# A nanobody against a Spo0A homolog, substitution by substitution

The target was a stage 0 sporulation protein A (Spo0A) homolog from Eubacteriales, possibly a single domain of it. The binder was a 124-residue nanobody (VHH).

Target sequence: MLNIAICDDMHLQRELVKILIQEYEIQNCVRFNIYQFESGEKFLEKFLENTNFFDLIFLDNIMKNLTGLQTAINIRSYNKTCHIVFITASEETNFQEVSPLKVIIKPVQIELLDKILDTVLSGEIVKKII

Starting nanobody: QVQLVESGGGLVQPGGSLRLSCAASGFTGRRLLDAWFRQAPGKEREGVSWLTVRTGITTYVDSVKDRFTISRHNANNTVYLQMNMLKPEDTAIYYCAAIFVGEEGGSSYVKEYWGQGTQVTVSS

The target's site combined a helical face, running from His11 to Ile26, with a stretch from Pro107 to Glu111 and the loop residue Lys64. It offered hydrophobic side chains such as Leu12, Leu16 and Ile19 alongside acidic ones such as Glu15 and Glu23.

Every structure and binding outcome here came from prediction, and nothing was measured. Numbering is sequential along each chain and follows no antibody scheme. Below, target residues are always marked as such, and all others are the nanobody's.

## 1. Val101 to Phe

Changing Val101 to Phe in CDR3, the third complementarity-determining region, gave a variant inferior to the starting design by the score. Neither could be placed reliably on the target, so contacts could not explain the difference. Valine stayed.

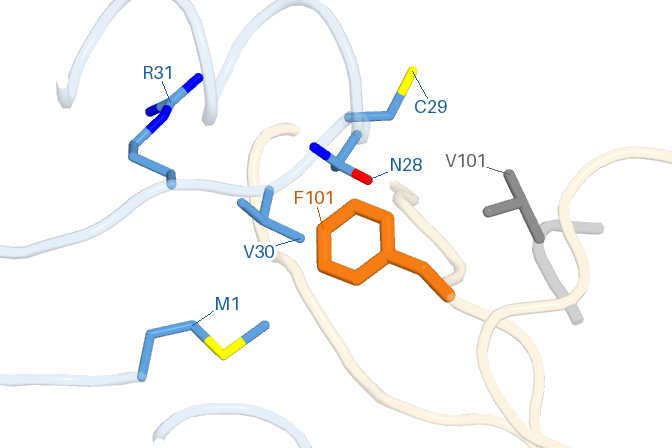
Val101 to Phe near target Met1, Asn28, Cys29, Val30 and Arg31, with the old binder laid onto the new pose (old side chain gray, new one orange, target residues blue). Dashes in these pictures mark polar contacts in a single prediction; a bond that most other predictions lack is treated as absent in the text.

## 2. Ile99 to Leu

The CDR3 substitution Ile99 to Leu was predicted to be beneficial and became the best design so far. The nanobody now took a well-defined position, with Leu99 against target Leu12 and Leu16. Leucine branches one carbon farther from the backbone than isoleucine, a shape that may have fitted this hydrophobic patch better.

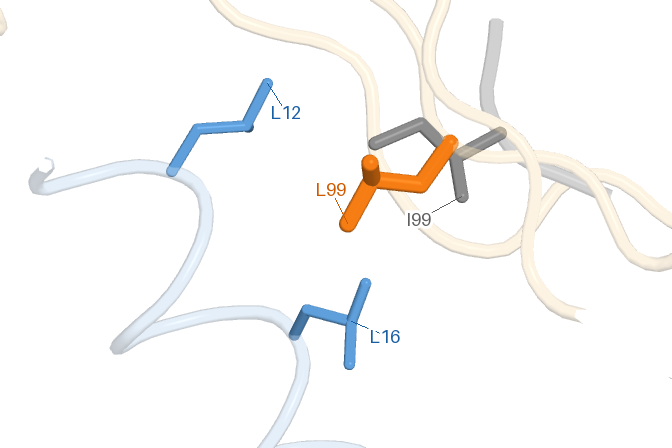
Ile99 to Leu beside target Leu12 and Leu16.

## 3. Trp50 to Arg

With Trp50 changed to Arg in CDR2, the nanobody was far less likely to bind, by the model. Tryptophan had rested against target His11 and Glu15 and hydrogen-bonded to the latter. Arginine might seem a natural partner for glutamate, yet the complex became uncertain, perhaps because a long, charged side chain fitted poorly here.

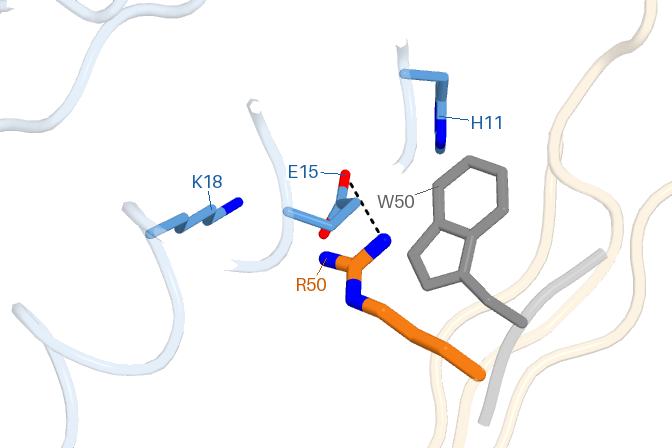
Trp50 to Arg with target His11, Glu15 and Lys18.

## 4. Arg30 to Asp

In CDR1, Arg30 to Asp was predicted to be deleterious. Arginine had formed a salt bridge with target Glu23, whereas aspartate made no consistent contact. Reversing the charge probably cost a useful attraction.

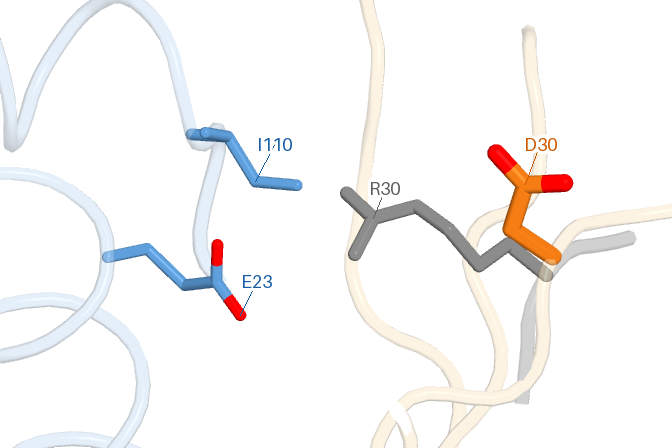
Arg30 to Asp with target Glu23 and Ile110.

## 5. Leu99 to Val

Leu99 to Val in CDR3 proved inferior by the score to the best design so far. Leucine had reached target Leu12 and Leu16, but with valine the model found no dependable arrangement. Valine is shorter and, like the original isoleucine, branches next to the backbone, which suggested that hydrophobicity alone was not enough.

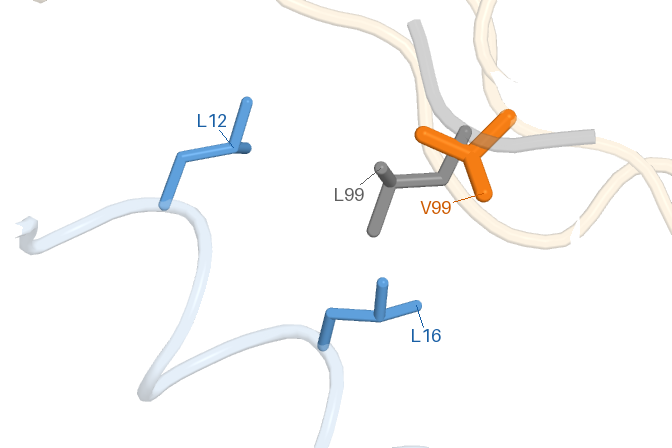
Leu99 to Val beside target Leu12 and Leu16.

## 6. Arg30 to Thr

Changing Arg30 to Thr made binding less likely, by the model. The salt bridge to target Glu23 disappeared again, and threonine found no lasting partner. Since a neutral residue also fell short, loss of the positive side chain was a simpler explanation for both variants than repulsion.

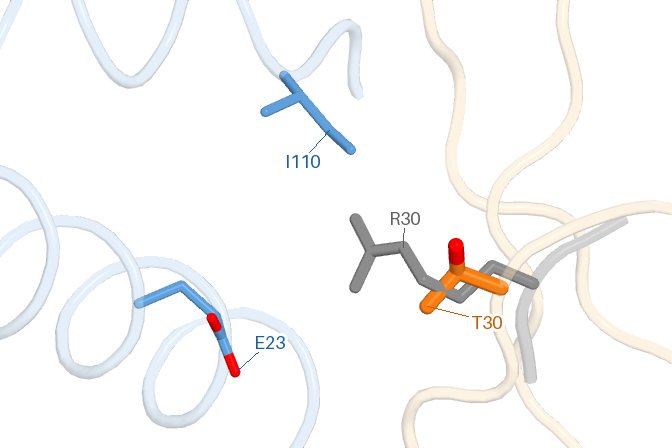
Arg30 to Thr with target Glu23 and Ile110.

## 7. Leu33 to Pro

Leu33 to Pro in CDR1 was predicted to be strongly deleterious. Leucine had lain against target Ile19, and the variant could not be positioned with confidence. Proline restricts the backbone and lacks an amide hydrogen, so it may have distorted the loop as well as removing a hydrophobic contact.

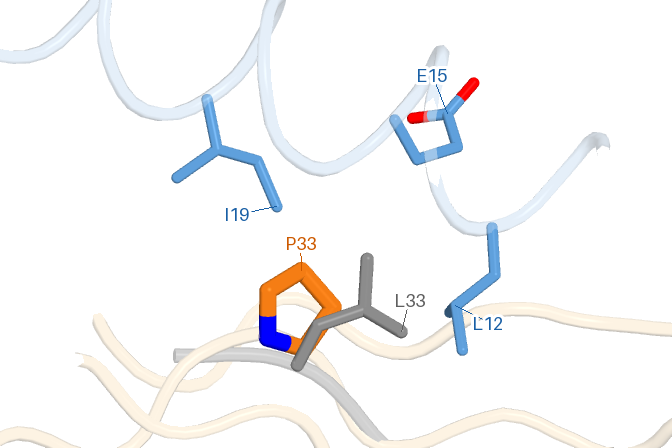
Leu33 to Pro, laid onto the earlier design's pose, with target Leu12, Glu15 and Ile19.

## 8. Ser107 to Lys

The CDR3 substitution Ser107 to Lys was predicted to be roughly neutral and was not kept. Serine had both touched and hydrogen-bonded to target Gln109. Lysine retained the contact without the bond, suggesting that this bond contributed little.

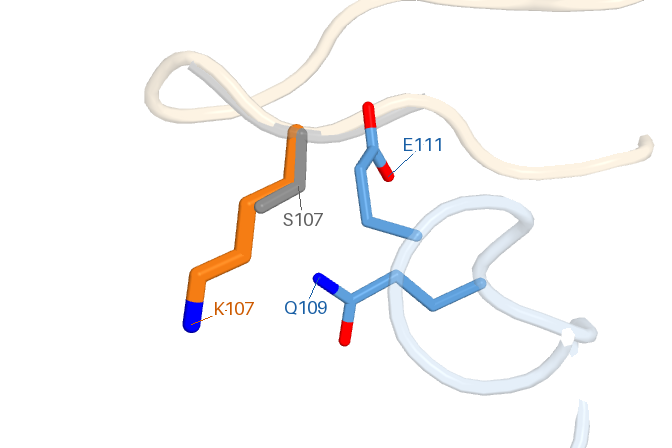
Ser107 to Lys near target Gln109 and Glu111.

## 9. Leu99 to Glu and Val110 to Ile

A variant combining Leu99 to Glu and Val110 to Ile, both in CDR3, was inferior by the score. Glu99 still met target Leu12 and Leu16. The new isoleucine kept valine's contacts with target Leu16, Leu20 and Ile110 and its backbone hydrogen bond to target Val108, and now also pressed against that valine. Leu33 gained a contact with target Leu12.

The added contacts thus brought no net advantage. A charge on a hydrophobic patch or crowding at position 110 could have been responsible, but the two effects could not be separated.

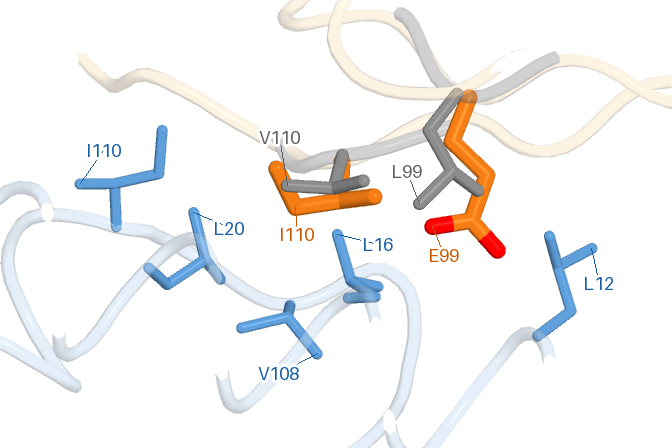
Leu99 to Glu and Val110 to Ile among target Leu12, Leu16, Leu20, Val108 and Ile110.

## 10. Val110 to Ala

Val110 to Ala made the nanobody far more likely to bind, by the model, and joined Leu99 in the best design so far. Alanine gave up the contact with target Ile110 but kept those with target Leu16 and Leu20, along with the backbone hydrogen bond to target Val108. Elsewhere, Lys111 came to rest against target Pro107, while Trp50 no longer lay against target Glu15. The smaller side chain may have let CDR3 settle more comfortably, although the contacts alone did not explain so large a gain.

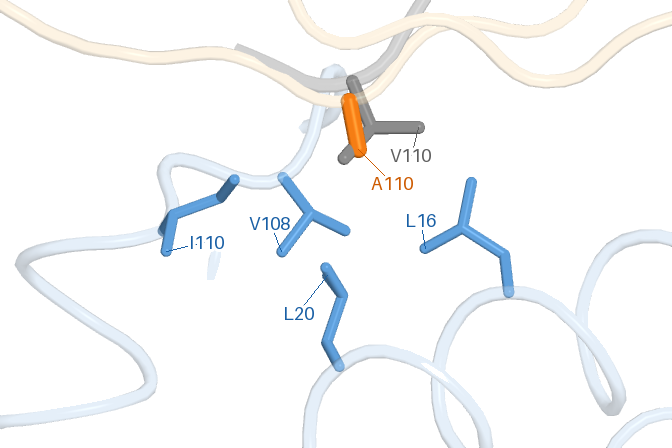
Val110 to Ala among target Leu16, Leu20, Val108 and Ile110.

## 11. Leu99 to Arg and Ala110 to Pro

Together, Leu99 to Arg and Ala110 to Pro were predicted to be highly deleterious. The old residues had covered target Leu12, Leu16 and Leu20, and no reliable complex remained without them. Arginine would bring charge to that patch, and proline cannot donate a backbone hydrogen bond, which might have upset the pairing with target Val108. Neither could be blamed individually.

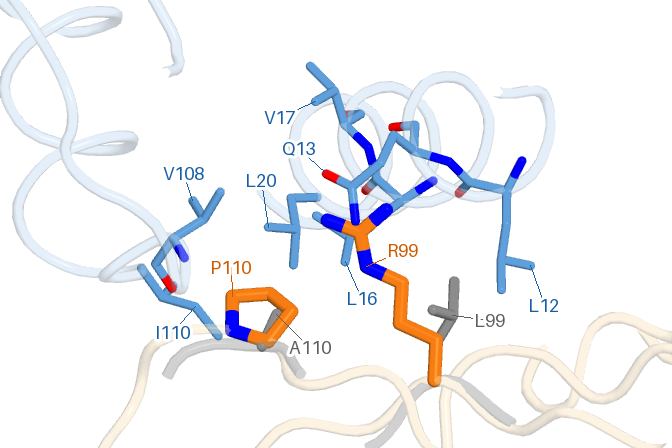
Leu99 to Arg and Ala110 to Pro, laid onto the earlier design's pose, with target residues including Leu12, Leu16, Leu20 and Val108.

## 12. Gly29 to Phe

Gly29 to Phe in CDR1 yielded an inferior design by the score. Neither residue touched the target consistently, so contacts offered no explanation. The loop may have depended on glycine's backbone freedom.

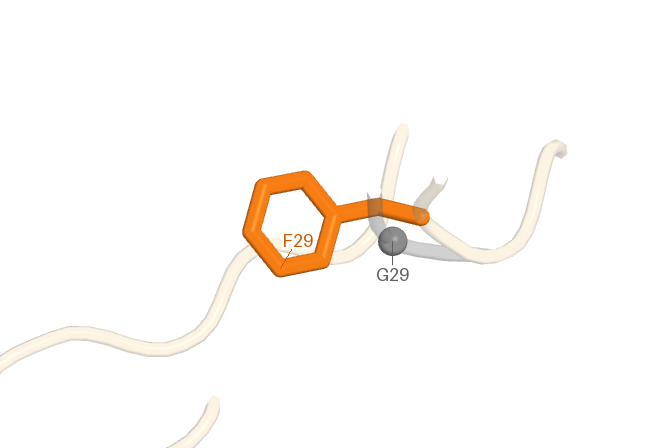
Gly29 to Phe, with no target residue near enough to be drawn.

## 13. Lys111 to Gly

After Lys111 was changed to Gly in CDR3, binding was much less likely, by the model. Lysine had leaned on target Pro107, whereas the variant sat differently on the target, with glycine only grazing target Met10. Losing the side chain and loosening the backbone may both have unseated the loop.

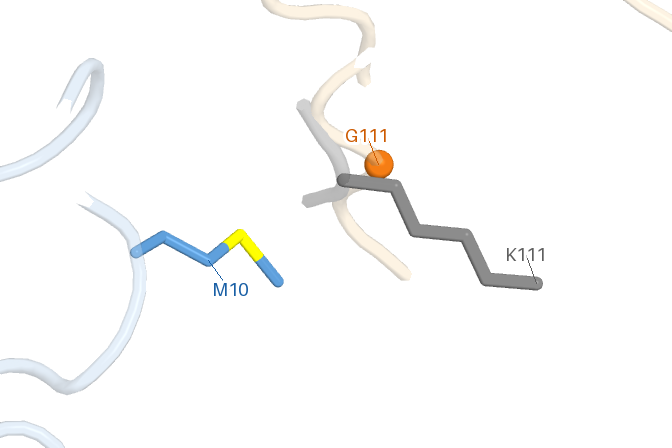
Lys111 to Gly near target Met10, with the old binder laid onto the new pose.

## 14. Ser108 to Asp

Ser108 to Asp in CDR3 was far inferior by the score. Serine had nestled against target Ile110, paired with its backbone and hydrogen-bonded to target Glu111. With aspartate, the nanobody's placement became uncertain, plausibly because that glutamate repelled the new negative charge.

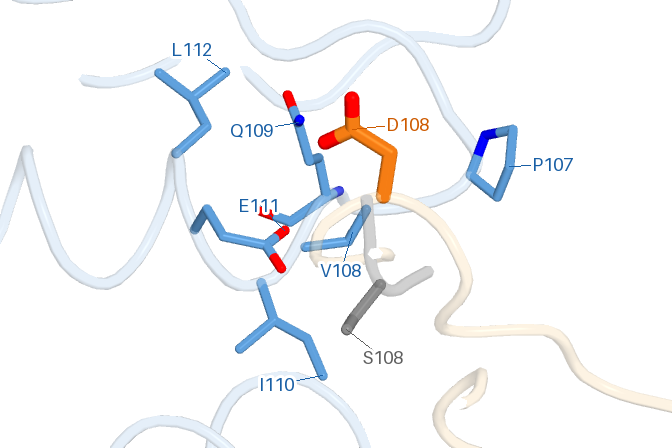
Ser108 to Asp, laid onto the earlier design's pose, beside target Pro107 through Leu112.

## 15. Trp50 to Gln and Ser107 to Gly

Pairing Trp50 to Gln in CDR2 with Ser107 to Gly in CDR3 was predicted to be beneficial, and both entered the best design so far. Tryptophan had by then contacted only target His11. Glutamine hydrogen-bonded to target His11 and Glu15 and also lay against the glutamate. Gly107 lost serine's hydrogen bond to target Gln109 and merely brushed target Gln109 and Glu111, while Leu99 and Glu112 lost contact with target Leu12.

A neutral amide can both donate and accept hydrogen bonds, which may have suited this polar spot. Neither substitution was tested alone, however, so the credit belonged to the pair.

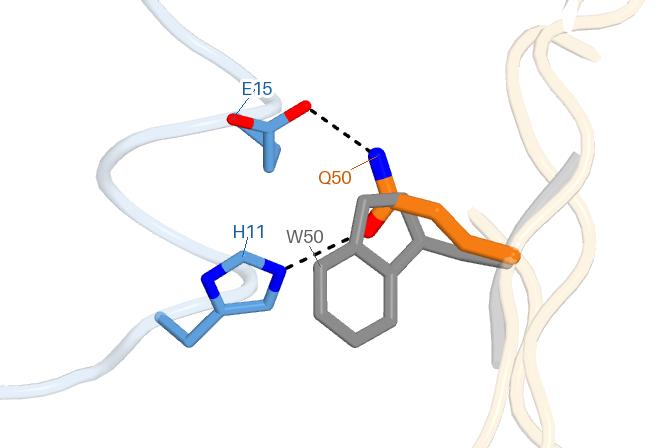
Trp50 to Gln with target His11 and Glu15.

## 16. Thr52 to Arg and Ser108 to His

Thr52 to Arg in CDR2 and Ser108 to His in CDR3 left the nanobody about as likely to bind, by the model, and were not kept. Threonine had lacked a regular partner, whereas arginine reached target Ile19 and hydrogen-bonded to target Gln22. Histidine preserved serine's interactions with target Ile110 and Glu111. Leu99 and Glu112 regained target Leu12, Glu112 settled against target Gln13, and Leu33 lost target Glu15. The substitutions may each have been neutral, or their effects may have cancelled.

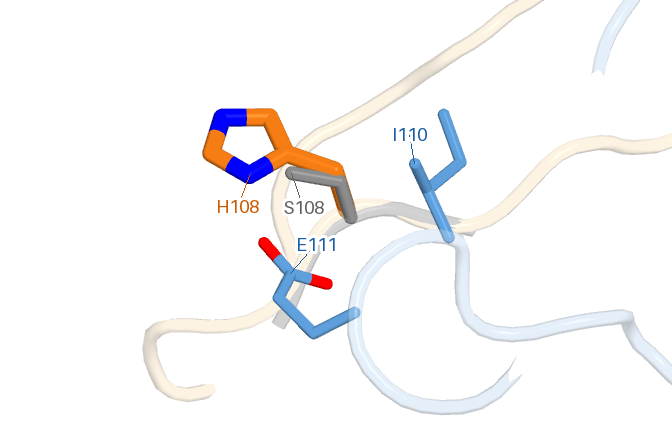
Ser108 to His beside target Ile110 and Glu111.

## The final design

The best design overall was variant 15, carrying Trp50 to Gln, Ile99 to Leu, Ser107 to Gly and Val110 to Ala. It was far superior to the start by the score, and its interface was predicted with confidence.

Final nanobody: QVQLVESGGGLVQPGGSLRLSCAASGFTGRRLLDAWFRQAPGKEREGVSQLTVRTGITTYVDSVKDRFTISRHNANNTVYLQMNMLKPEDTAIYYCAALFVGEEGGGSYAKEYWGQGTQVTVSS

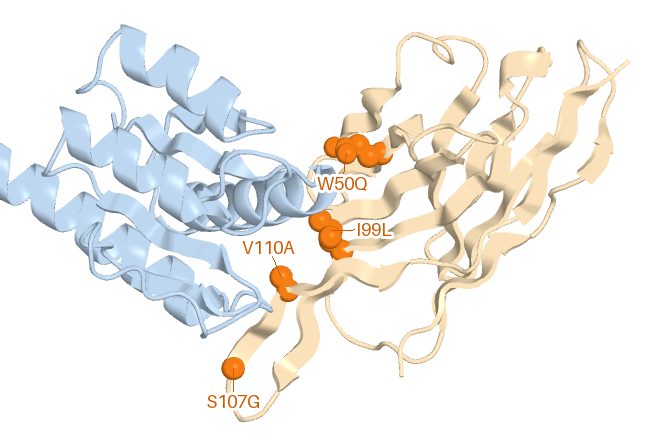
The whole final complex, with the target pale blue, the nanobody pale orange and the side chains that differ from the start as orange spheres.

## What this target wanted from a binder

The predictions favored nonpolar side chains of the appropriate shape over the target's leucine patch: leucine at position 99 and a small alanine at 110. Leu32 and Leu33 covered target Ile19, Val101 met target Ile110, and the untested framework residues Phe37 and Trp114 covered target Leu12.

They also favored a CDR3 whose backbone paired with the target's, through Ser108 to target Ile110 and Ala110 to target Val108, with Tyr109 and Lys111 against target Pro107. Position 107 was tolerant, and 108 accepted histidine in a double substitution. Among the polar contacts, the preferred design had a positive Arg30 opposite target Glu23 and a neutral Gln50, introduced with Gly107, at target His11 and Glu15. An untested salt bridge joined Glu44 to target Lys64.

The predictions argued against valine or isoleucine at 99, aspartate or threonine at 30, arginine at 50, aspartate at 108, proline at 33, glycine at 111 and phenylalanine at 29 or 101. Charge at 99 and isoleucine or proline at 110 were suspect, though tried only in pairs. Overall, the model appeared to reward fit and compatible chemistry more than additional contacts.